# Mutating a nanobody against CsgH

The target was CsgH, a Sphingomonas chaperone of curli-like amyloid fiber formation: MMLPPEPPAVQTPAPDQVAQPVRAIVTRTGNGVHVVLIGESARAIRVDYTLTAGGHGNRATQGGAARLEPGRRATLLDLTQHGGGDWSGVLEVRVDGYPAYRTALHAAG

The starting nanobody was: QVQLQESGGGLVQAGGSLRLSCAASGTPIRYNGAGWYRQAPGKERELVASISSGGSIKYADSVKGRFTISRDNAKNTVYLQMNSLKPEDTAVYYCAVKIDINPGRGEYIIYWGQGTQVTVSS

Predicted structure:
Amino acid sequence: MMLPPEPPAVQTPAPDQVAQPVRAIVTRTGNGVHVVLIGESARAIRVDYTLTAGGHGNRATQGGAARLEPGRRATLLDLTQHGGGDWSGVLEVRVDGYPAYRTALHAAG
Amino acid sequence: QVQLQESGGGLVQAGGSLRLSCAASGTPIRYNGAGWYRQAPGKERELVASISSGGSIKYADSVKGRFTISRDNAKNTVYLQMNSLKPEDTAVYYCAVKIDINPGRGEYIIYWGQGTQVTVSS
């Protein structure tokens, strides 16, 4: 399934710059999975985020809020989960004034 | 390390009762919120009942008067007594414990149990 990606020529709020300001870096470690959430935005915005993640039997949802400022990378979450042979995650982010988005996360390896 | 162990699920005829238990370890539940959620096939997970750290209790409208949440702080356990069960109560039931990590920033974590199946037959 393909989505049309491009905003119209009329420059309403810059959707690509504020649409998905939070991303996850997921790394399999020797004993588990390391997840870092990074927030970056070209505009000052407020985000609410939740990460639901884990393997079988150790799932958790961690949430919070942050203000993102232009030109500053923010680490919103930095965690390690032990085990995780069947690890998966879902990042949900709400940007003030925009629809929430969800990103499915998997640990390579 | 917080762990939640659910028990008490099973197969029951309509009109029957079940009591679910959720034993928590790694955190005292007396200072935290706890609750029961359920998820039927093809549906989103929904809140069934919750009890706040201060003792305030909330129920989904569909279970009011039939289900009772309680906790035993000495056993670090949360219960869900389910009476007058209906086929529409069939779901996987999940225990959850919510811990506020940084209240000034709205940061929290919810730990989930593995789920226990409840099946209510006609």

The site centered on a target strand, Ala60 to Ala66, and the loop before it. Nanobody residues Tyr108, Ile110 and Trp112 made backbone hydrogen bonds with target Gly63, Thr61 and Arg59, respectively, like neighboring strands in a sheet.

Every structure and binding outcome here was a prediction, with no experimental affinity data behind it. Numbering runs sequentially along each chain, without an antibody scheme. Each candidate mutated the nanobody's best version so far, the parent sequence, and was compared with it.

## Candidate 1

We began in CDR3 with Ile109→Val/Ile110→Pro. Ile109 had rested against target Ala60 and Gln62, and Ile110 had paired with Thr61. The predicted effect was strongly negative, and no reliable pose emerged. Proline lacks a backbone NH, so it may have interrupted the strand pairing.

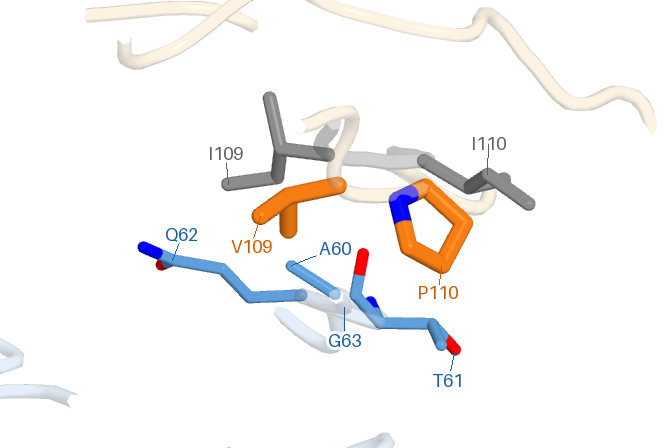
Ile109→Val/Ile110→Pro overlaid on the parent's pose near target Ala60 to Gly63, with old side chains gray, new ones orange and target residues blue. Only one of the repeated predictions is pictured each time, with dashes for its possible hydrogen bonds; a bond that most other predictions lack is treated as absent in the text.

## Candidate 2

Next came Tyr31→Ile/Arg105→Ile. Tyr31, in CDR1, had no lasting target contact, while Arg105 grazed target Ala65. This candidate was expected to be a much weaker binder. The nanobody could not be placed confidently, a loss that such sparse contacts did not explain.

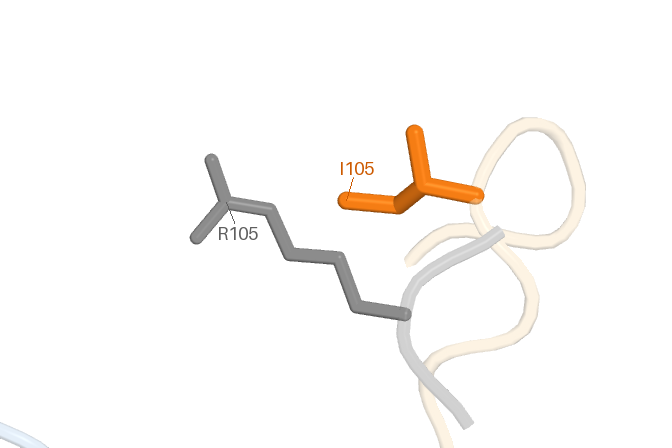
Arg105→Ile overlaid on the parent's pose, with no target residue close enough to draw.

## Candidate 3

Ile109→Val/Ile110→Leu altered the residues facing target Ala60, Thr61 and Gln62. The mutations were expected to reduce affinity sharply, and the pose became uncertain. Leucine keeps the backbone NH but lacks isoleucine's β-branching, which favors extended strands and may have mattered here.

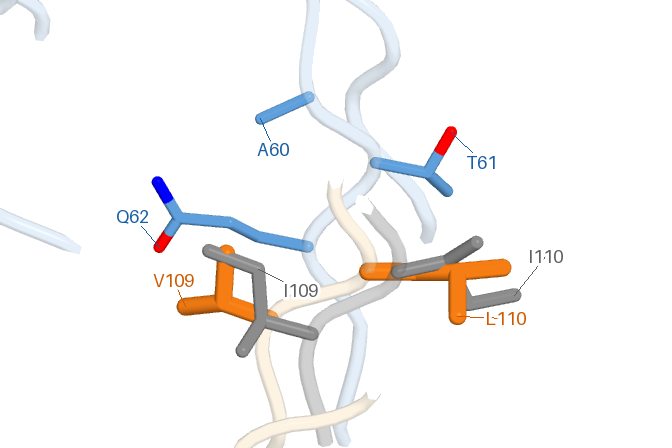
Ile109→Val/Ile110→Leu beside target Ala60, Thr61 and Gln62.

## Candidate 4

In Tyr108→Gln/Ile109→Ser, the tyrosine had both bonded to and lain against target Gly63, and the isoleucine had touched Ala60 and Gln62. The predicted effect was very negative, with no dependable binding mode. Glycine leaves a flat patch suited to an aromatic ring, and smaller polar side chains probably covered this stretch poorly.

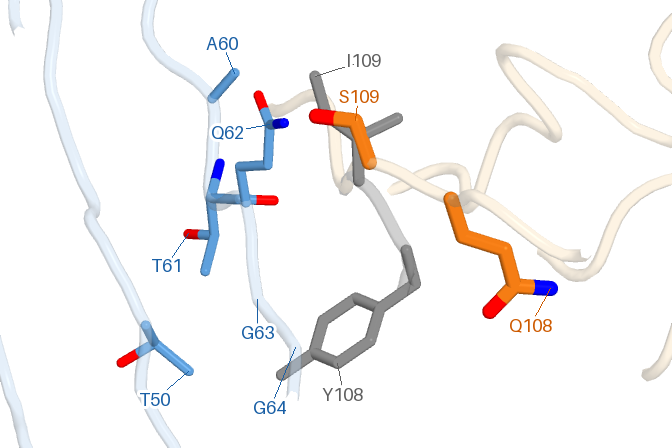
Tyr108→Gln/Ile109→Ser overlaid on the parent's pose near target Thr50 and Ala60 to Gly64.

## Candidate 5

Ile110→Val/Tyr111→Leu replaced the backbone partner of target Thr61 and the residue leaning on Ala60. A far weaker binder was expected, and no trustworthy pose was found. Valine is β-branched too, so either branching alone was insufficient at 110 or the ring at 111 was needed.

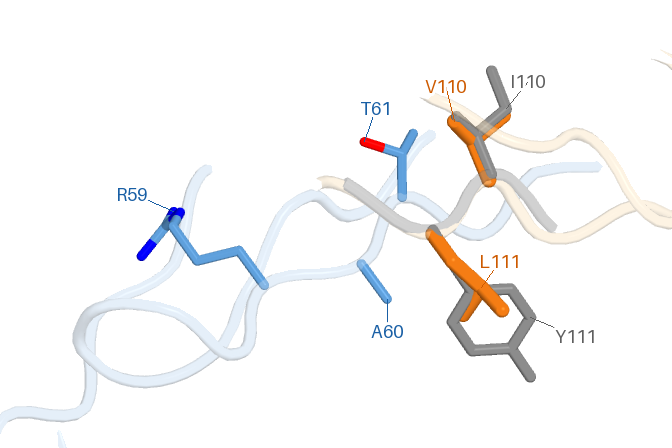
Ile110→Val/Tyr111→Leu beside target Arg59, Ala60 and Thr61.

## Candidate 6

Arg105→Ser/Gly106→Tyr changed residues that only brushed the target, Arg105 at Ala65 and Gly106 at Gly63 and Gly64. The pair was expected to reduce affinity greatly, leaving the pose unresolved. A bulky ring or the lost positive charge might have been responsible, but the contacts could not tell us.

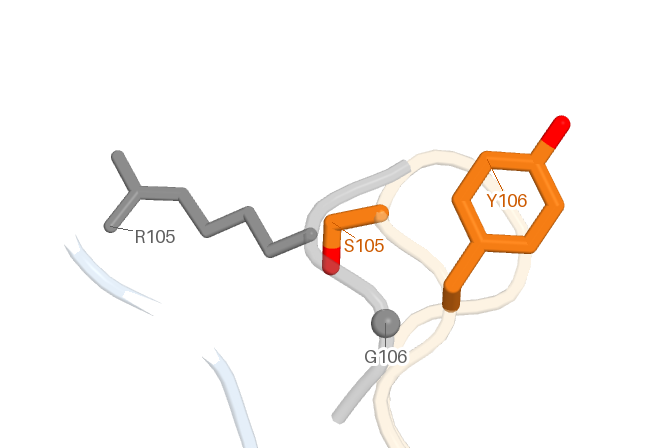
Arg105→Ser/Gly106→Tyr overlaid on the parent's pose, with no target residue within drawing range.

## Candidate 7

Then came Glu107→Arg/Ile109→Val. Glu107 had skimmed target Tyr49, Gly63 and Gly64, while Ile109 sat against Ala60 and Gln62. The predicted effect was positive, and this became the parent sequence.

Arg107 hydrogen-bonded to the target's Gly63 backbone and lay against Gly64. Val109 kept Gln62 but left Ala60, and nanobody Ile110 settled against Thr61. Arginine can donate hydrogen bonds to backbone carbonyls, which glutamate cannot, making it a plausible contributor. Valine's tolerance here also cast suspicion on position 110 in candidates 1 and 3.

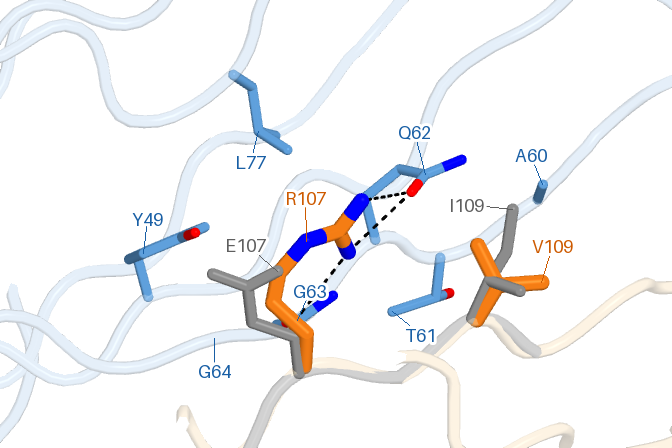
Glu107→Arg/Ile109→Val among target Tyr49, Ala60 to Gly64 and Leu77.

## Candidate 8

Arg107→Gln/Val109→Ile replaced the arginine at target Gly63 and Gly64 and the valine at Gln62. This was expected to be a much weaker binder. Gln107 bonded to target Tyr49 instead, Ile109 regained Ala60, and Ile110 lost its side-on contact with Thr61. Those gains apparently could not replace the earlier fit along the strand, though neither mutation was isolated.

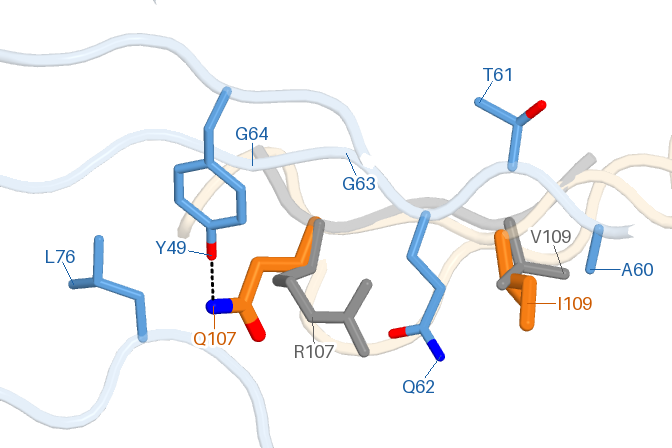
Arg107→Gln/Val109→Ile among target Tyr49, Ala60 to Gly64 and Leu76.

## Candidate 9

Arg107→Ser/Tyr108→Gly involved both residues hydrogen-bonded to the backbone of target Gly63. The predicted effect was strongly negative, and no convincing complex formed. Serine probably lacked arginine's reach, while glycine removed the ring and may have loosened the strand.

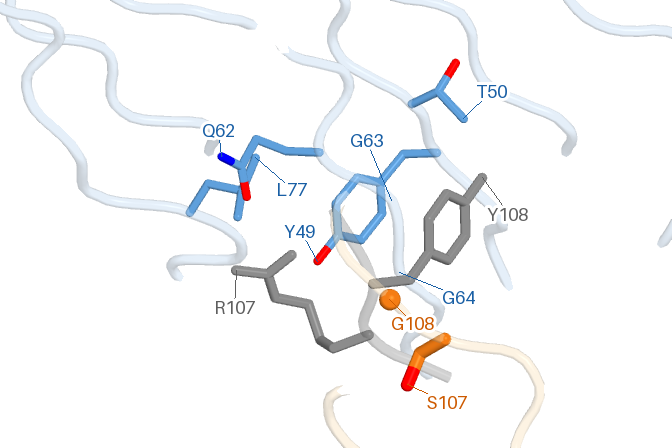
Arg107→Ser/Tyr108→Gly overlaid on the parent's pose near target Tyr49, Thr50, Gln62 to Gly64 and Leu77.

## Candidate 10

Lys98→Arg/Gly104→Glu changed CDR3 residues with no steady hold on the target. The mutations were expected to enhance affinity, and both were carried forward. Neither new side chain made a lasting contact, but the pose shifted and Arg107 came against target Leu77. The benefit was presumably indirect, perhaps through the loop's shape.

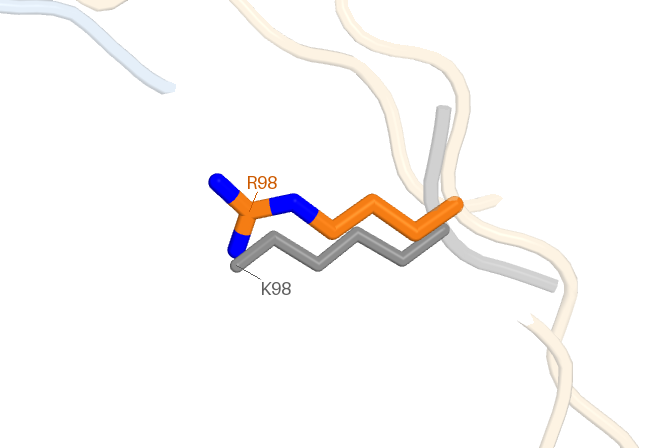
Lys98→Arg, with no target residue close enough to draw.

## Candidate 11

Asn32→Tyr/Val109→Arg combined a CDR1 position lacking steady contact with the valine resting on target Gln62. A weaker binder was expected. Tyr32 stayed unengaged, while Arg109 lay against Gln62 and hydrogen-bonded to it. However, the pose moved, and Arg107 lost its Leu77 contact and a bond it had made to Gln62 in the parent. The arginines may have competed for one partner.

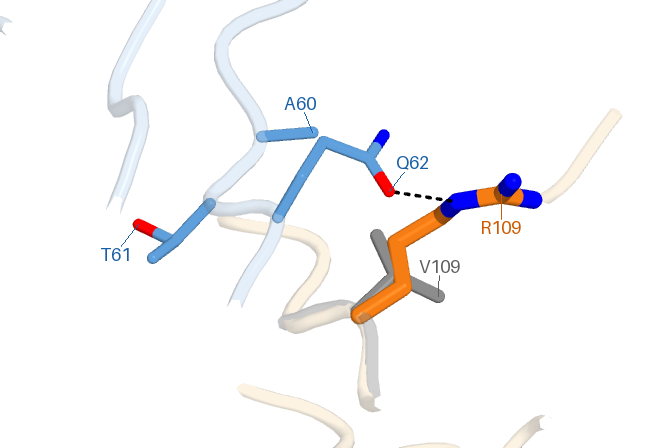
Val109→Arg beside target Ala60, Thr61 and Gln62.

## Candidate 12

Val109→Glu/Ile110→Met altered the side chain against target Gln62 and the backbone partner of Thr61. Affinity was expected to fall steeply, and the nanobody had no well-defined placement. Trading β-branched residues for long, flexible ones, one of them charged, may have destabilized the pairing strand.

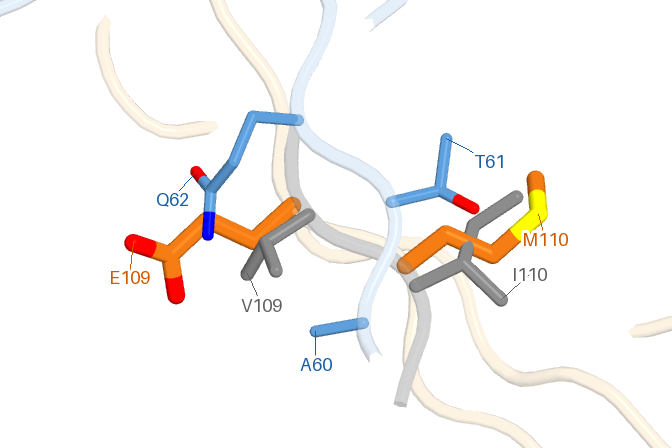
Val109→Glu/Ile110→Met beside target Ala60, Thr61 and Gln62.

## Candidate 13

In Asn32→Asp/Gly106→Lys, the asparagine had no persistent contact, and the glycine just reached target Gly63 and Gly64. This candidate was expected to be a stronger binder and became the parent sequence.

Lys106 rested against target Ala65, Asp32 made no steady contact, and Arg107 let go of Leu77. Lysine's slender chain may have extended the interface where the tyrosine of candidate 6 fitted poorly. Target Asp48 was nearby, but no salt bridge was seen, and Asp32 may also have contributed.

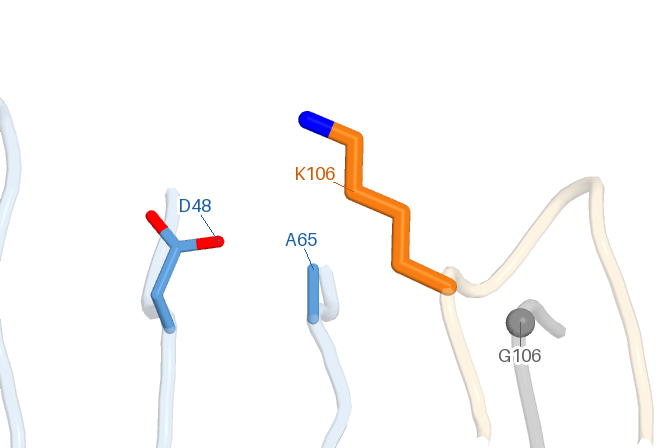
Gly106→Lys beside target Asp48 and Ala65.

## Candidate 14

Lys58→Ile/Arg98→Phe changed a CDR2 and a CDR3 residue, neither in steady contact with the target. The predicted effect was markedly negative. The nanobody adopted a different pose, with both new residues still unengaged. Direct contacts offered no explanation, although losing the charge at 98 might have disturbed the base of CDR3.

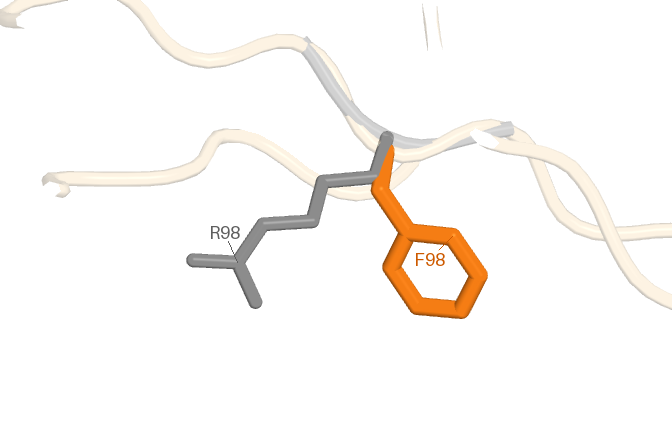
Arg98→Phe with the old binder overlaid on the new pose, and no target residue within drawing range.

## Candidate 15

Ile51→Glu/Tyr108→Ser joined a CDR2 residue without lasting contact to the tyrosine covering target Gly63. These mutations were expected to reduce affinity severely, and no credible pose remained. Serine probably left the flat patch uncovered, and a charge at the usually buried position 51 could have strained the fold.

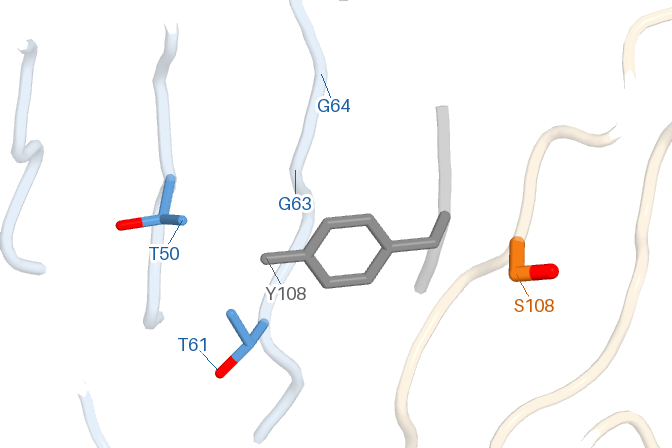
Tyr108→Ser overlaid on the parent's pose near target Thr50, Thr61, Gly63 and Gly64.

## Candidate 16

Tyr108→Thr/Tyr111→Phe replaced the tyrosines against target Gly63 and Ala60. We saw a strongly negative predicted effect, without a reliable pose. Phenylalanine kept the ring at 111, so the lost ring at 108 seemed the likelier cause, despite threonine's preference for strands. A role for Tyr111's hydroxyl remained possible.

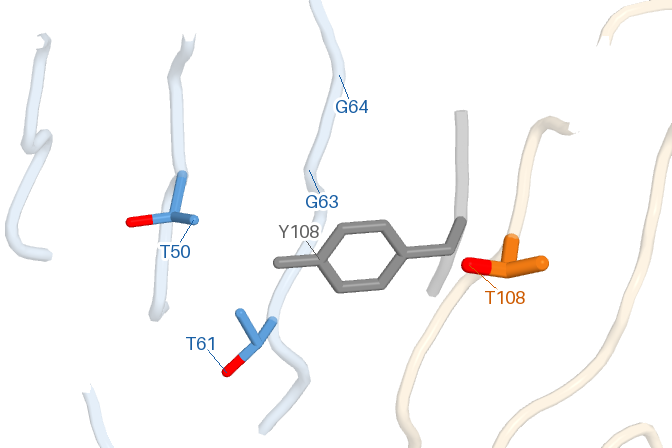
Tyr108→Thr overlaid on the parent's pose near target Thr50, Thr61, Gly63 and Gly64.

## Candidate 17

In Ser52→Asp/Arg107→Ser, the CDR2 serine had no steady contact, while the arginine bonded to target Gln62 and the Gly63 backbone. The candidate was expected to be a weaker binder. Asp52 remained unengaged, and Ser107 merely grazed Gly63 and Gly64, probably too short to make arginine's bonds. The drop was milder than in candidate 9, again hinting at Tyr108's importance, though the parents differed.

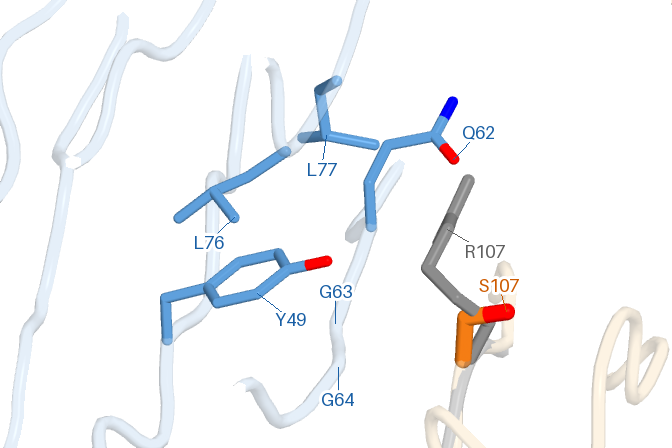
Arg107→Ser among target Tyr49, Gln62 to Gly64, Leu76 and Leu77.

## Candidate 18

Gly33→Thr/Val109→Ile changed a CDR1 glycine without lasting contact and the valine against target Gln62. The pair was expected to reduce affinity greatly, and the pose could not be established. Isoleucine had supported a pose in the starting design, so crowding by Thr33 within the nanobody was possible, but the contacts did not settle it.

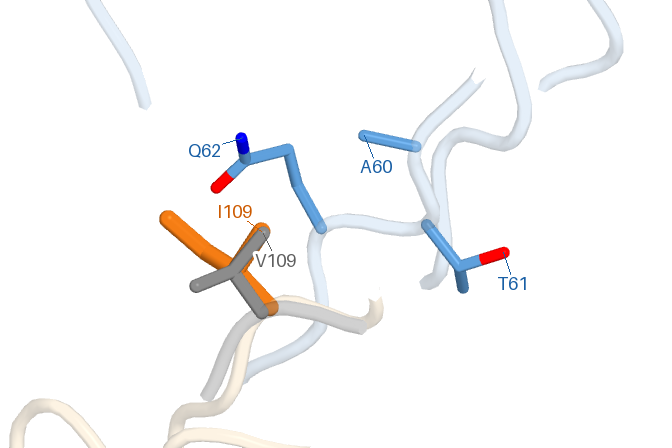
Val109→Ile overlaid on the parent's pose near target Ala60, Thr61 and Gln62.

## The resulting design

The best design overall was candidate 13: QVQLQESGGGLVQAGGSLRLSCAASGTPIRYDGAGWYRQAPGKERELVASISSGGSIKYADSVKGRFTISRDNAKNTVYLQMNSLKPEDTAVYYCAVRIDINPERKRYVIYWGQGTQVTVSS

It carried Asn32→Asp/Lys98→Arg/Gly104→Glu/Gly106→Lys/Glu107→Arg/Ile109→Val and was expected to be a far stronger binder than the start. Its confidently predicted interface ran from nanobody Gln114, against target Gly57, to Arg105, now paired backbone to backbone with target Ala65.

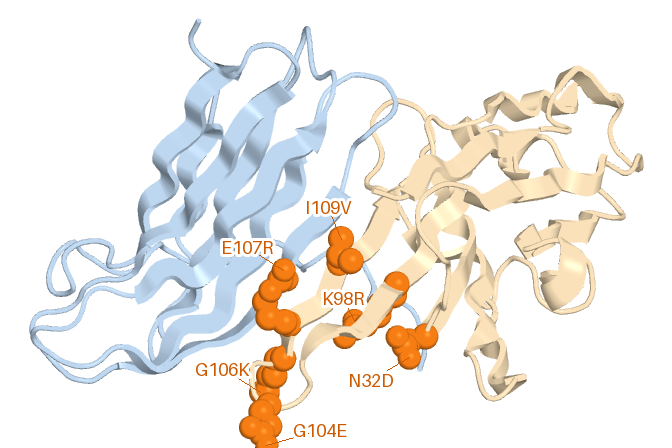
The final complex, with the target pale blue, the nanobody pale orange and side chains that differ from the start as orange spheres.

## What the target wanted

The predictions favored an extended binder strand, with positions 105, 108, 110 and 112 pairing with the backbone of target Ala65, Gly63, Thr61 and Arg59. They favored tyrosine at 108 over Gly63, isoleucine at 110 and tyrosine at 111 against Ala60. Trp112, never mutated, lay against target Arg59 and Ala60 and also bonded to Thr61.

Long, positively charged side chains suited 105 to 107, particularly Arg107, which reached target Gln62 and the Gly63 backbone, and Lys106, against Ala65. Compact valine suited 109, beside Gln62. Outside the interface, Arg98, Glu104 and Asp32 accompanied predicted gains.

The predictions argued against losing the ring at 108, replacing Ile110 even conservatively, shortening Arg107, or putting polar or charged residues at 109. Because mutations always came in pairs, each of these preferences remained an inference.